# Design review: a minibinder against a bacterial ABM domain-containing protein

The starting design is a 92-residue helical minibinder that lays its third helix against a bacterial ABM domain-containing protein.

Target sequence: MSCSVTSVFTFKIESTFDEWAAIFDSAEADKRHSEFDIKPLFRGVSKEDPQKVIVIHQAPEGNVQKFVEANGDWMATHRVDLSTMEESSWTSSATTESCCD

Starting design: SKASKKKKLHRIRIRIAKKYVKLIEKEINNPEAVKQILEDQKKELEEKVGKKYTSTEMKIMMLILFLIYAVKKGDKKKKKYLRQLKELLAKQ

Structure prediction before any mutation:
């Protein structure tokens, strides 16, 4: 098992926040994420822009990439504007003792 | 050097992405051909550059996957994804 990484994604959606968020409240979403050890830490919408959302996931390094490779067709149905997407990856001091280099 | 190796791998990924985007564009209305193009690209990437992606490279990969899905479904968004992908690749 690789070191855990916290991934922060922001992007605009072409649906309402409630419609988009419901995708991730489903049993299908839970199964797809758990297969890659992805823990959804937070989902939210901007107070200033109701079409701008944030997703925060924690997973072993590389597993979000593997998830995207395996689930691209499912993700394509989510009405996400990929041109607006930004991603950043973060580590925590709380996980450093078990982290791989 | 470590920085030089990463820059070289990025250049190879961009070259490969540009090659396969041209192939997808030629076959934009042929879902079976585009499915094969995806499999060919996956094999070439694994052979030449490996499996780790930078943030920008992940965005390129996602755009290609969304483009291919749109081709399979006959979704008019395929033109939008193709344009966005070309624009992103041109900046690299």
């Amino acid at each position: 098992m690789s070191c855990s990484v916290t991934s922060v994604f922001t992007f605009k959606i072409e649906s309402t926040f409630d419609e988009w968020a419901a995708i991730f409240d489903s049993a299908e979403a839970d199964k797809r994420h758990s297969e890659f050890d992805i823990k959804p830490l937070f989902r939210g919408v901007s107070k200033e822009d109701p079409q701008k959302v944030i997703v925060i996931h924690q997973a072993p390094e590389g597993n979000v990439q593997k998830f995207v490779e395996a689930n691209g067709d499912w993700m394509a149905t989510h009405r996400v504007d990929l041109s607006t997407m930004e991603e950043s990856s973060w580590t925590s001091s709380a996980t450093t003792e078990s982290c791989c280099d | 050097s470590k920085a030089s190796k990463k820059k070289k791998l990025h250049r190879i990924r961009i070259r490969i992405a540009k090659k396969y985007v041209k192939l997808i564009e030629k076959e934009i209305n042929n879902p079976e051909a585009v499915k094969q193009i995806l499999e060919d690209q996956k094999k070439e990437l694994e052979e030449k550059v490996g499996k780790k992606y930078t943030s920008t490279e992940m965005k390129i990969m996602m755009l290609i996957l969304f483009l291919i899905y749109a081709v399979k479904k006959g979704d008019k968004k395929k033109k939008k994804y193709l344009r966005q992908l070309k624009e992103l690749l041109a900046k690299q």

In the middle of that helix, binder Met61, Met62, Leu63, Leu65 and Phe66 cover a largely nonpolar patch that includes target Val68, Gly72, Met75, Ala76, Leu82 and Met85. Binder Ser55 hydrogen-bonds to target Glu87, and binder Lys59 to the backbone of target Ser83 and Met85. The loop before the helix meets target Gln65, while Lys77 and Lys80 on the binder's fourth helix pair with target Glu14.

All structures here are computed, and every effect on binding is an estimate that no experiment has checked. Each trial mutates the parent sequence, meaning the best design up to that point.

## Trial 1: K52Y, M61S, F66V

Together, K52Y, M61S and F66V make the design far less likely to bind, by the model. In the parent, binder Met61 rests on target Val68 and Glu69, and binder Phe66 on target Met75, Ala76 and Leu82, while binder Lys52 is peripheral. The variant cannot be placed reliably. Lost hydrophobic bulk is a plausible cause, though the mutations cannot be separated.

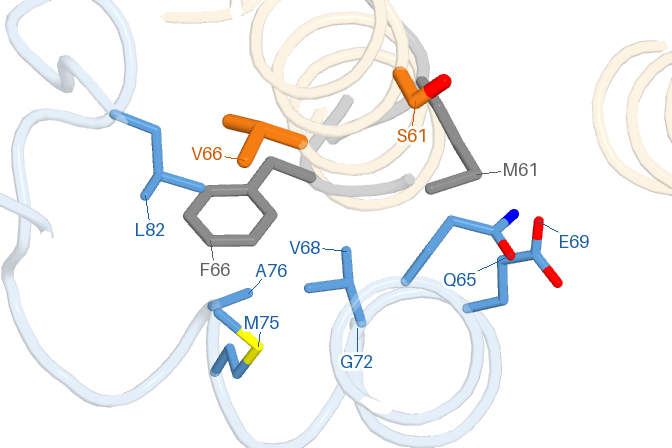
F66V and M61S near target Val68, Glu69, Met75 and Leu82, with old side chains gray, new ones orange and target residues blue. Only one of the repeated predictions is pictured each time, with dashes for its possible hydrogen bonds; the text counts only contacts that most of the models share.

## Trial 2: K59S, F66K

K59S with F66K is expected to reduce affinity sharply, and no dependable binding mode emerges. Serine is probably too short to reach the target backbone as binder Lys59 does, and the new lysine brings a charge to the nonpolar patch that binder Phe66 covers.

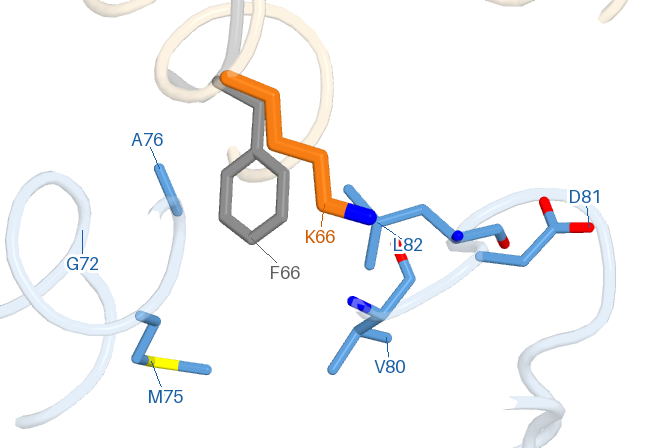
F66K, overlaid on the parent's pose, near target Met75, Ala76 and Leu82.

## Trial 3: K77M

K77M leaves predicted affinity about the same and is not kept. The salt bridge from binder Lys77 to target Glu14 disappears, as does a hydrogen bond from binder Ser55 to target Glu87. The bridge appears dispensable, perhaps because binder Lys80 pairs with the same glutamate.

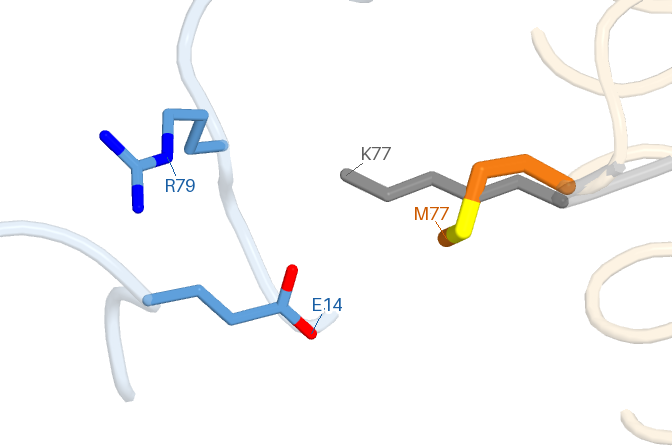
K77M beside target Glu14 and Arg79.

## Trial 4: E87K

With E87K, the binder is about as likely to bind as before, by the model, so the parent stands. Neither side chain at this fourth-helix position holds a contact with the target. A new contact between binder Met61 and target Gln65 brings no evident benefit.

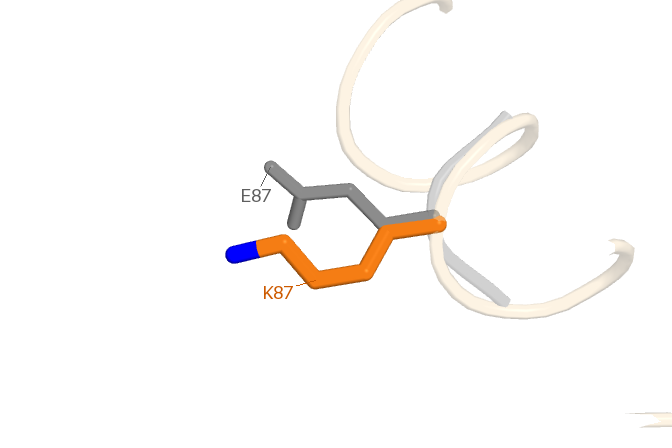
The binder's E87K, with no target residue near enough to draw.

## Trial 5: S55K, K59E

Combining S55K and K59E brings a large expected loss of affinity. The parent's Ser55 and Lys59 both hydrogen-bond to the target backbone, whereas the variant finds no convincing position. Glutamate cannot donate hydrogen bonds to backbone carbonyls as lysine can, and a lysine may fit poorly in the small serine's place. Either could be responsible.

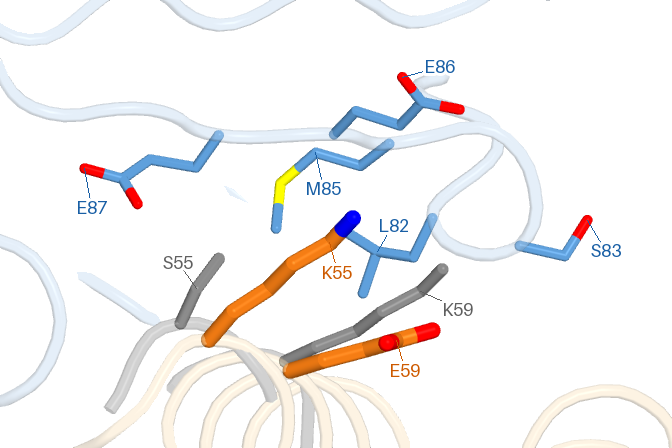
K59E and S55K, superimposed on the parent's pose, near target Ser83, Met85 and Glu87.

## Trial 6: L38Y

L38Y is expected to enhance affinity and enters the parent sequence. The position lies on the binder's second helix, where neither leucine nor tyrosine makes a lasting target contact. The contacts do not explain the gain; an effect on the binder's own fold is one possibility.

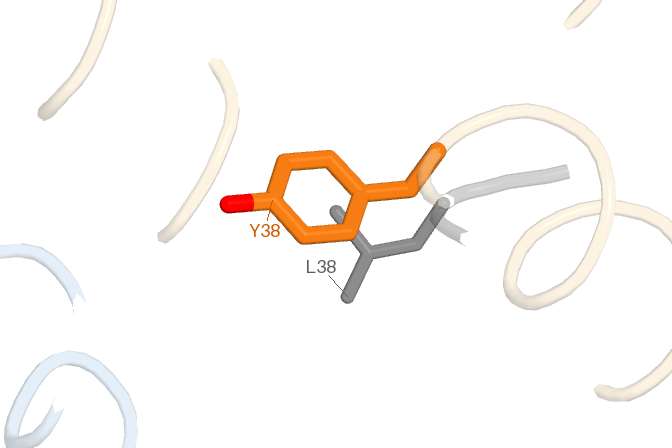
L38Y, with no target residue within drawing range.

## Trial 7: L65I, F66L, Q84K

By the model, L65I, F66L and Q84K together make binding much less likely. Binder Leu66 keeps target Leu82 but loses Met75 and Ala76. Binder Ile65 still meets target Val68, and binder Lys84 only grazes target Ser83. Reduced cover of the nonpolar patch may outweigh a new salt bridge from binder Lys59 to target Glu86.

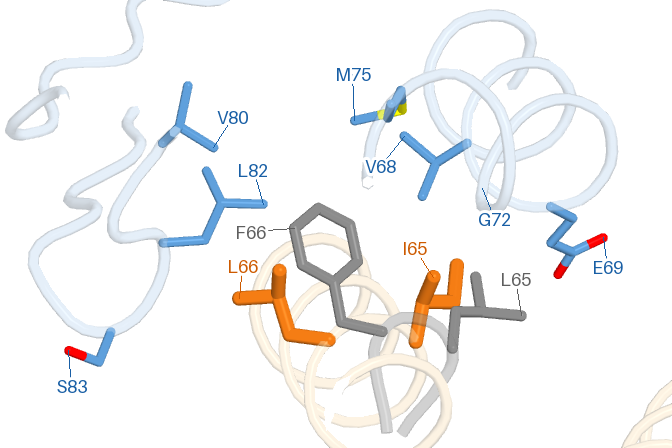
F66L and L65I among target Val68, Glu69, Met75 and Leu82.

## Trial 8: K51H, Y53H, F66T

The set K51H, Y53H and F66T is expected to reduce affinity. The binder loop gives up its backbone hydrogen bonds to target Gln65, although binder His51 now bonds to target Glu69. Binder Thr66 reaches only target Leu82, and binder Lys59 lets go of target Met85. The cost could come from the loop, the helix or both.

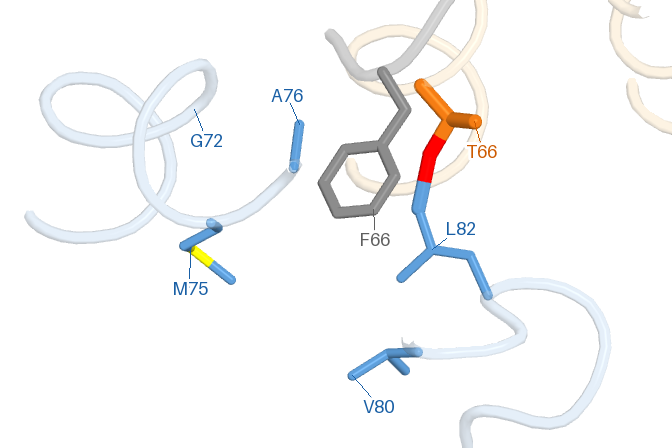
F66T facing target Met75, Ala76 and Leu82.

## Trial 9: Q84H

Q84H makes the design less likely to bind, by the model. Histidine lies against target Ser83 just as glutamine does, so the local contacts offer no explanation. Elsewhere, binder Lys51 and Tyr53 lose their backbone hydrogen bonds to target Gln65, which may reflect a shift in how the binder sits.

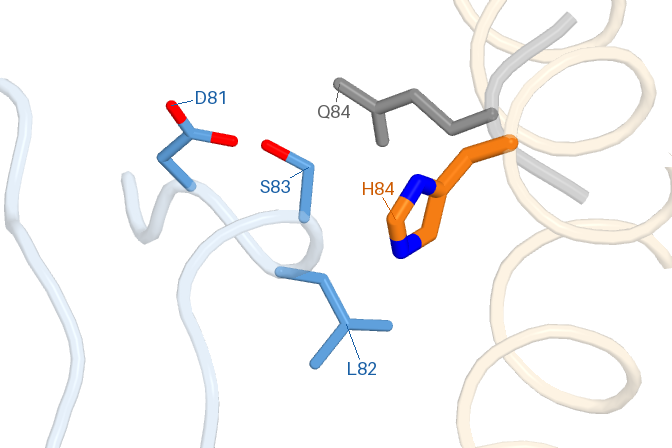
Q84H next to target Asp81, Leu82 and Ser83.

## Trial 10: K52R, L63E, F66L

With K52R, L63E and F66L, expected affinity falls steeply, and the modeled complex is too uncertain to read. Arginine could in principle preserve the parent's salt bridge from binder Lys52 to target Glu61. The likelier trouble is around target Leu82, where binder Leu63 becomes charged and binder Phe66 loses its ring.

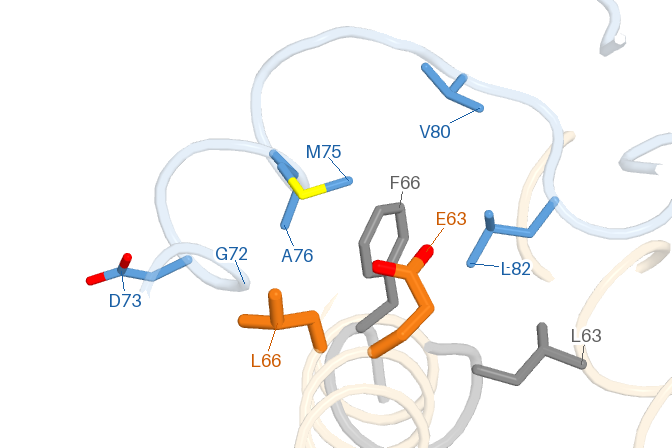
F66L and L63E, placed on the parent's pose, near target Met75, Ala76 and Leu82.

## Trial 11: S55R

S55R lowers the modeled likelihood of binding. In this parent, binder Ser55 sits against target Glu87, and arginine does the same without forming a salt bridge. The contacts leave the loss unexplained, though a small polar residue may better suit the start of the helix.

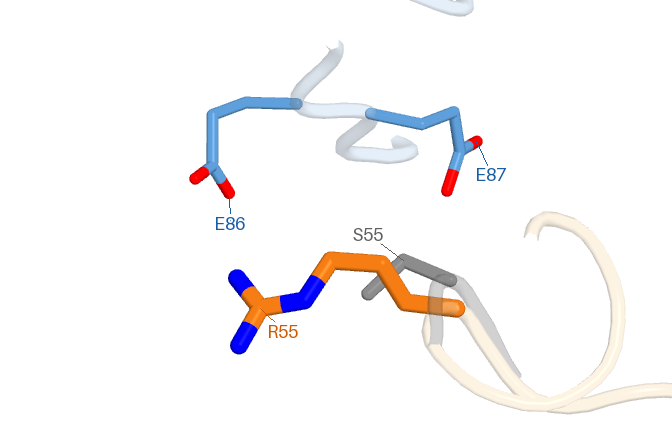
S55R alongside target Glu86 and Glu87.

## Trial 12: L63Y, K80R

L63Y and K80R together make binding more likely, by the model, and both are carried forward. Binder Tyr63 keeps the contact with target Leu82 and adds a hydrogen bond to the backbone of target Ser83, from which binder Gln84 withdraws. Binder Arg80 retains the salt bridge to target Glu14. The added hydrogen bond is a reasonable explanation, but neither mutation is tested alone.

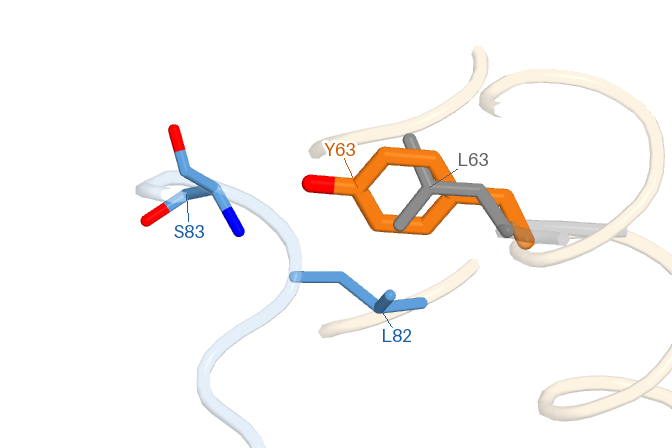
L63Y beside target Leu82 and Ser83.

## Trial 13: K42R, F66L

Pairing K42R with F66L is expected to reduce affinity greatly. Binder Arg42 gains a salt bridge to target Glu69, but binder Leu66 falls short of target Met75, and other contacts with target Gln65, Gly72 and Thr77 are lost. F66L has now fared badly with different partner mutations, which suggests that leucine cannot stand in for the aromatic ring.

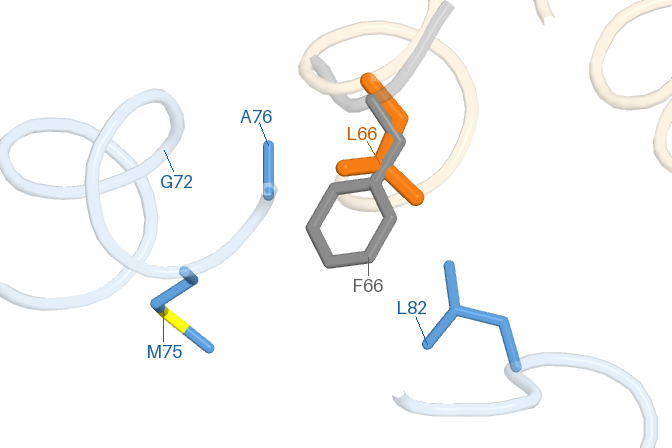
F66L with target Gly72, Met75, Ala76 and Leu82.

## Trial 14: Y69E

Y69E has no appreciable effect on predicted affinity, and the parent is unchanged. The new glutamate still touches target Asp73 and Ala76, loses target Thr77, and puts its negative charge near that of the aspartate. Solvent at this edge of the interface may soften the repulsion.

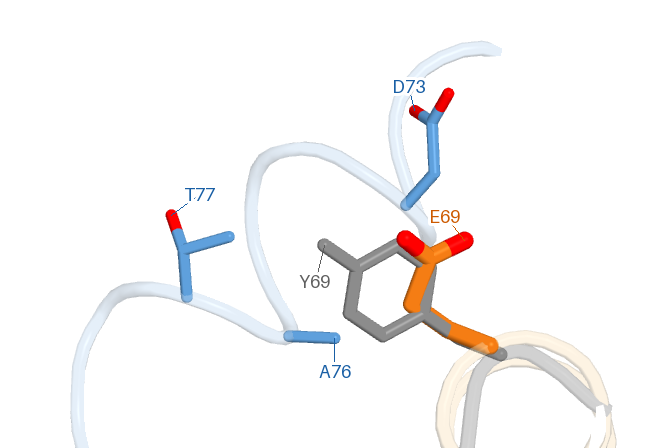
Y69E near target Asp73, Ala76 and Thr77.

## Trial 15: D40N

D40N leaves the modeled chance of binding essentially level and is not adopted. This second-helix position has no persistent target contact with either side chain, consistent with its charge mattering little.

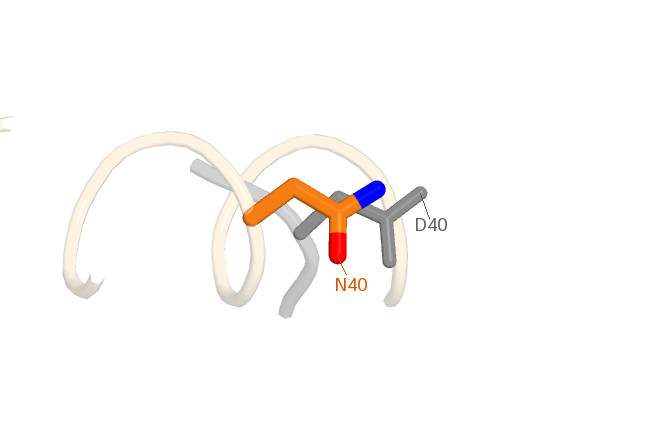
D40N, with no target residue close enough to show.

## Trial 16: K59L

K59L alone makes the design far less likely to bind, by the model. In the current parent, binder Lys59 hydrogen-bonds to the backbone of target Leu82 and Met85 and lies along target Ser83 and Met85. With leucine, no trustworthy pose is found. Leucine offers nonpolar surface but no side-chain donor, so lysine's reach and amino group are probably what matter.

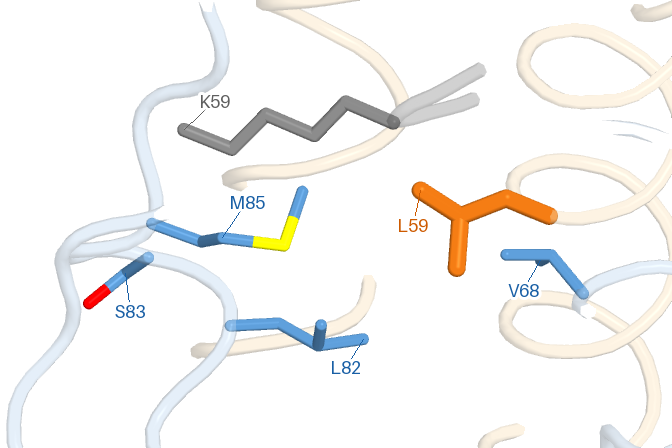
K59L, overlaid on the parent's pose, near target Leu82, Ser83 and Met85.

## Trial 17: M58F, Y63L, L65F

For M58F, Y63L and L65F combined, the expectation is much weaker affinity. Binder Phe58 extends beyond target Phe9 to Val64, Gln65, Val68 and Met85. However, binder Leu63 lacks the hydrogen bond to target Ser83, and binder Phe65 only brushes the target where leucine fits against Val68 and Gly72. The larger rings may keep the helix from seating closely.

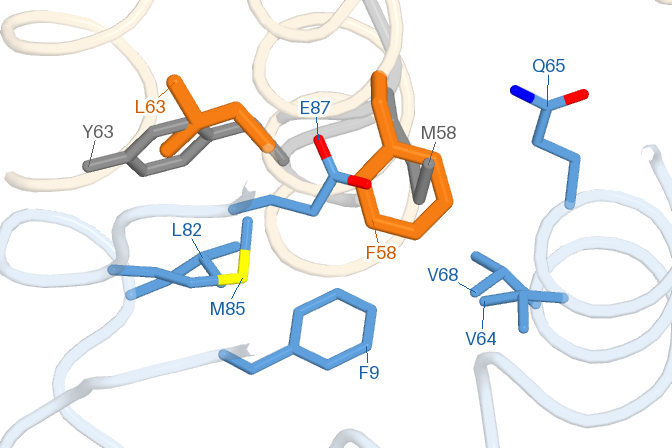
M58F and Y63L among target Phe9, Val68, Leu82 and Met85.

## Trial 18: Y53V, Y69E, Q84E

Y53V, Y69E and Q84E are jointly expected to enhance affinity, and all three join the parent sequence. Binder Val53 stays against target Gln65 without the backbone hydrogen bond, while binder Glu69 and Glu84 approach like charges on target Asp73 and Asp81. Salt bridges form from binder Lys42 to target Glu69 and from binder Arg80 to target Asp81, as binder Lys77 releases target Glu14.

The new bridges may account for a gain that the mutated residues' own contacts do not explain. Since Y69E alone is neutral, the benefit probably involves one or both of the other mutations.

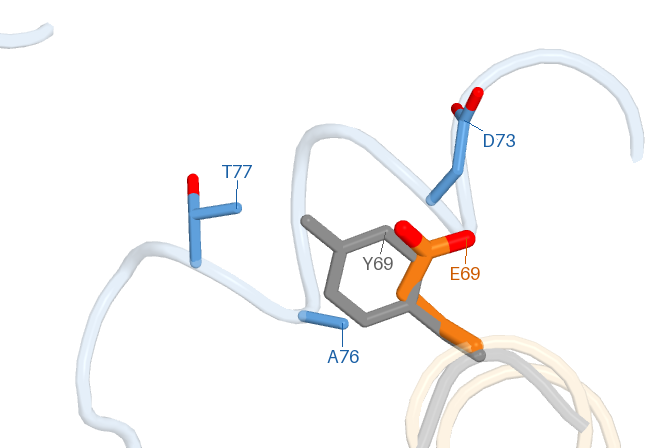
Y69E opposite target Asp73, Ala76 and Thr77.

## Trial 19: Y38A, V53G, L65R

After Y38A, V53G and L65R, binding is far less likely, by the model. Binder Ala38 loses a faint contact with target Glu69, and binder Gly53 scarcely reaches target Gln65. Binder Arg65 keeps target Gly72 but leaves Val68. A charge at this nonpolar site is a plausible cause, as is removal of the tyrosine favored in trial 6.

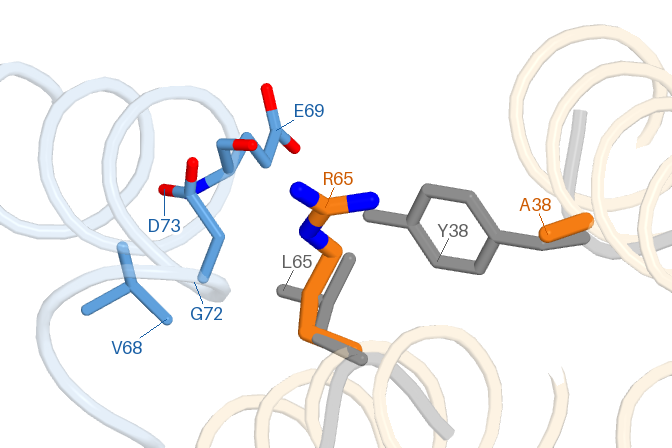
L65R and Y38A with target Val68, Glu69, Gly72 and Asp73.

## The resulting design

The best design overall comes from trial 18 and carries L38Y, Y53V, L63Y, Y69E, K80R and Q84E. By the model, it is far more likely to bind than the starting design, and its interface is predicted with confidence.

Final sequence: SKASKKKKLHRIRIRIAKKYVKLIEKEINNPEAVKQIYEDQKKELEEKVGKKVTSTEMKIMMYILFLIEAVKKGDKKKKRYLRELKELLAKQ

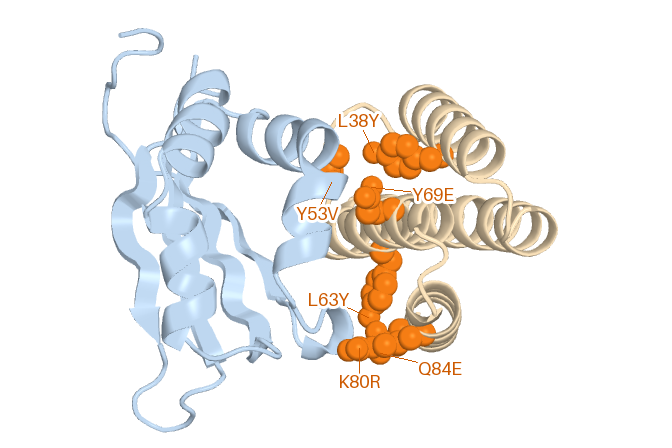
The whole final complex, with the target pale blue, the binder pale orange and side chains that differ from the start as orange spheres.

## What this target wants from a binder

The predictions favor a helix that covers the target's nonpolar patch and hydrogen-bonds to the backbone beside it. Binder Phe66 spans target Met75, Ala76 and Leu82. Every variant replacing it fares worse, although each also carries other mutations. Around it, the favored binder keeps Met58, Met61, Met62 and Leu65 against target Val68. Their individual contributions are unresolved, and Met62 is never varied.

For backbone hydrogen bonding, the clearest preference is lysine at binder position 59, directed toward target Ser83 and Met85. Binder Tyr63 appears useful for combining nonpolar contact with a hydrogen bond, and a small serine is preferred at binder position 55, beside target Glu87. At the rim, the favored design sets Lys42 and Arg80 against acidic target residues. Binder Tyr38 is also favored, for reasons the contacts do not reveal.

The predictions argue against smaller or charged residues in the nonpolar core, loss of binder Lys59, long basic side chains at binder position 55 and histidine at 84. Binder positions 40, 69, 77 and 87 tolerate the substitutions tried. An extra salt bridge or a larger ring does not rescue predicted affinity in variants that give up central contacts.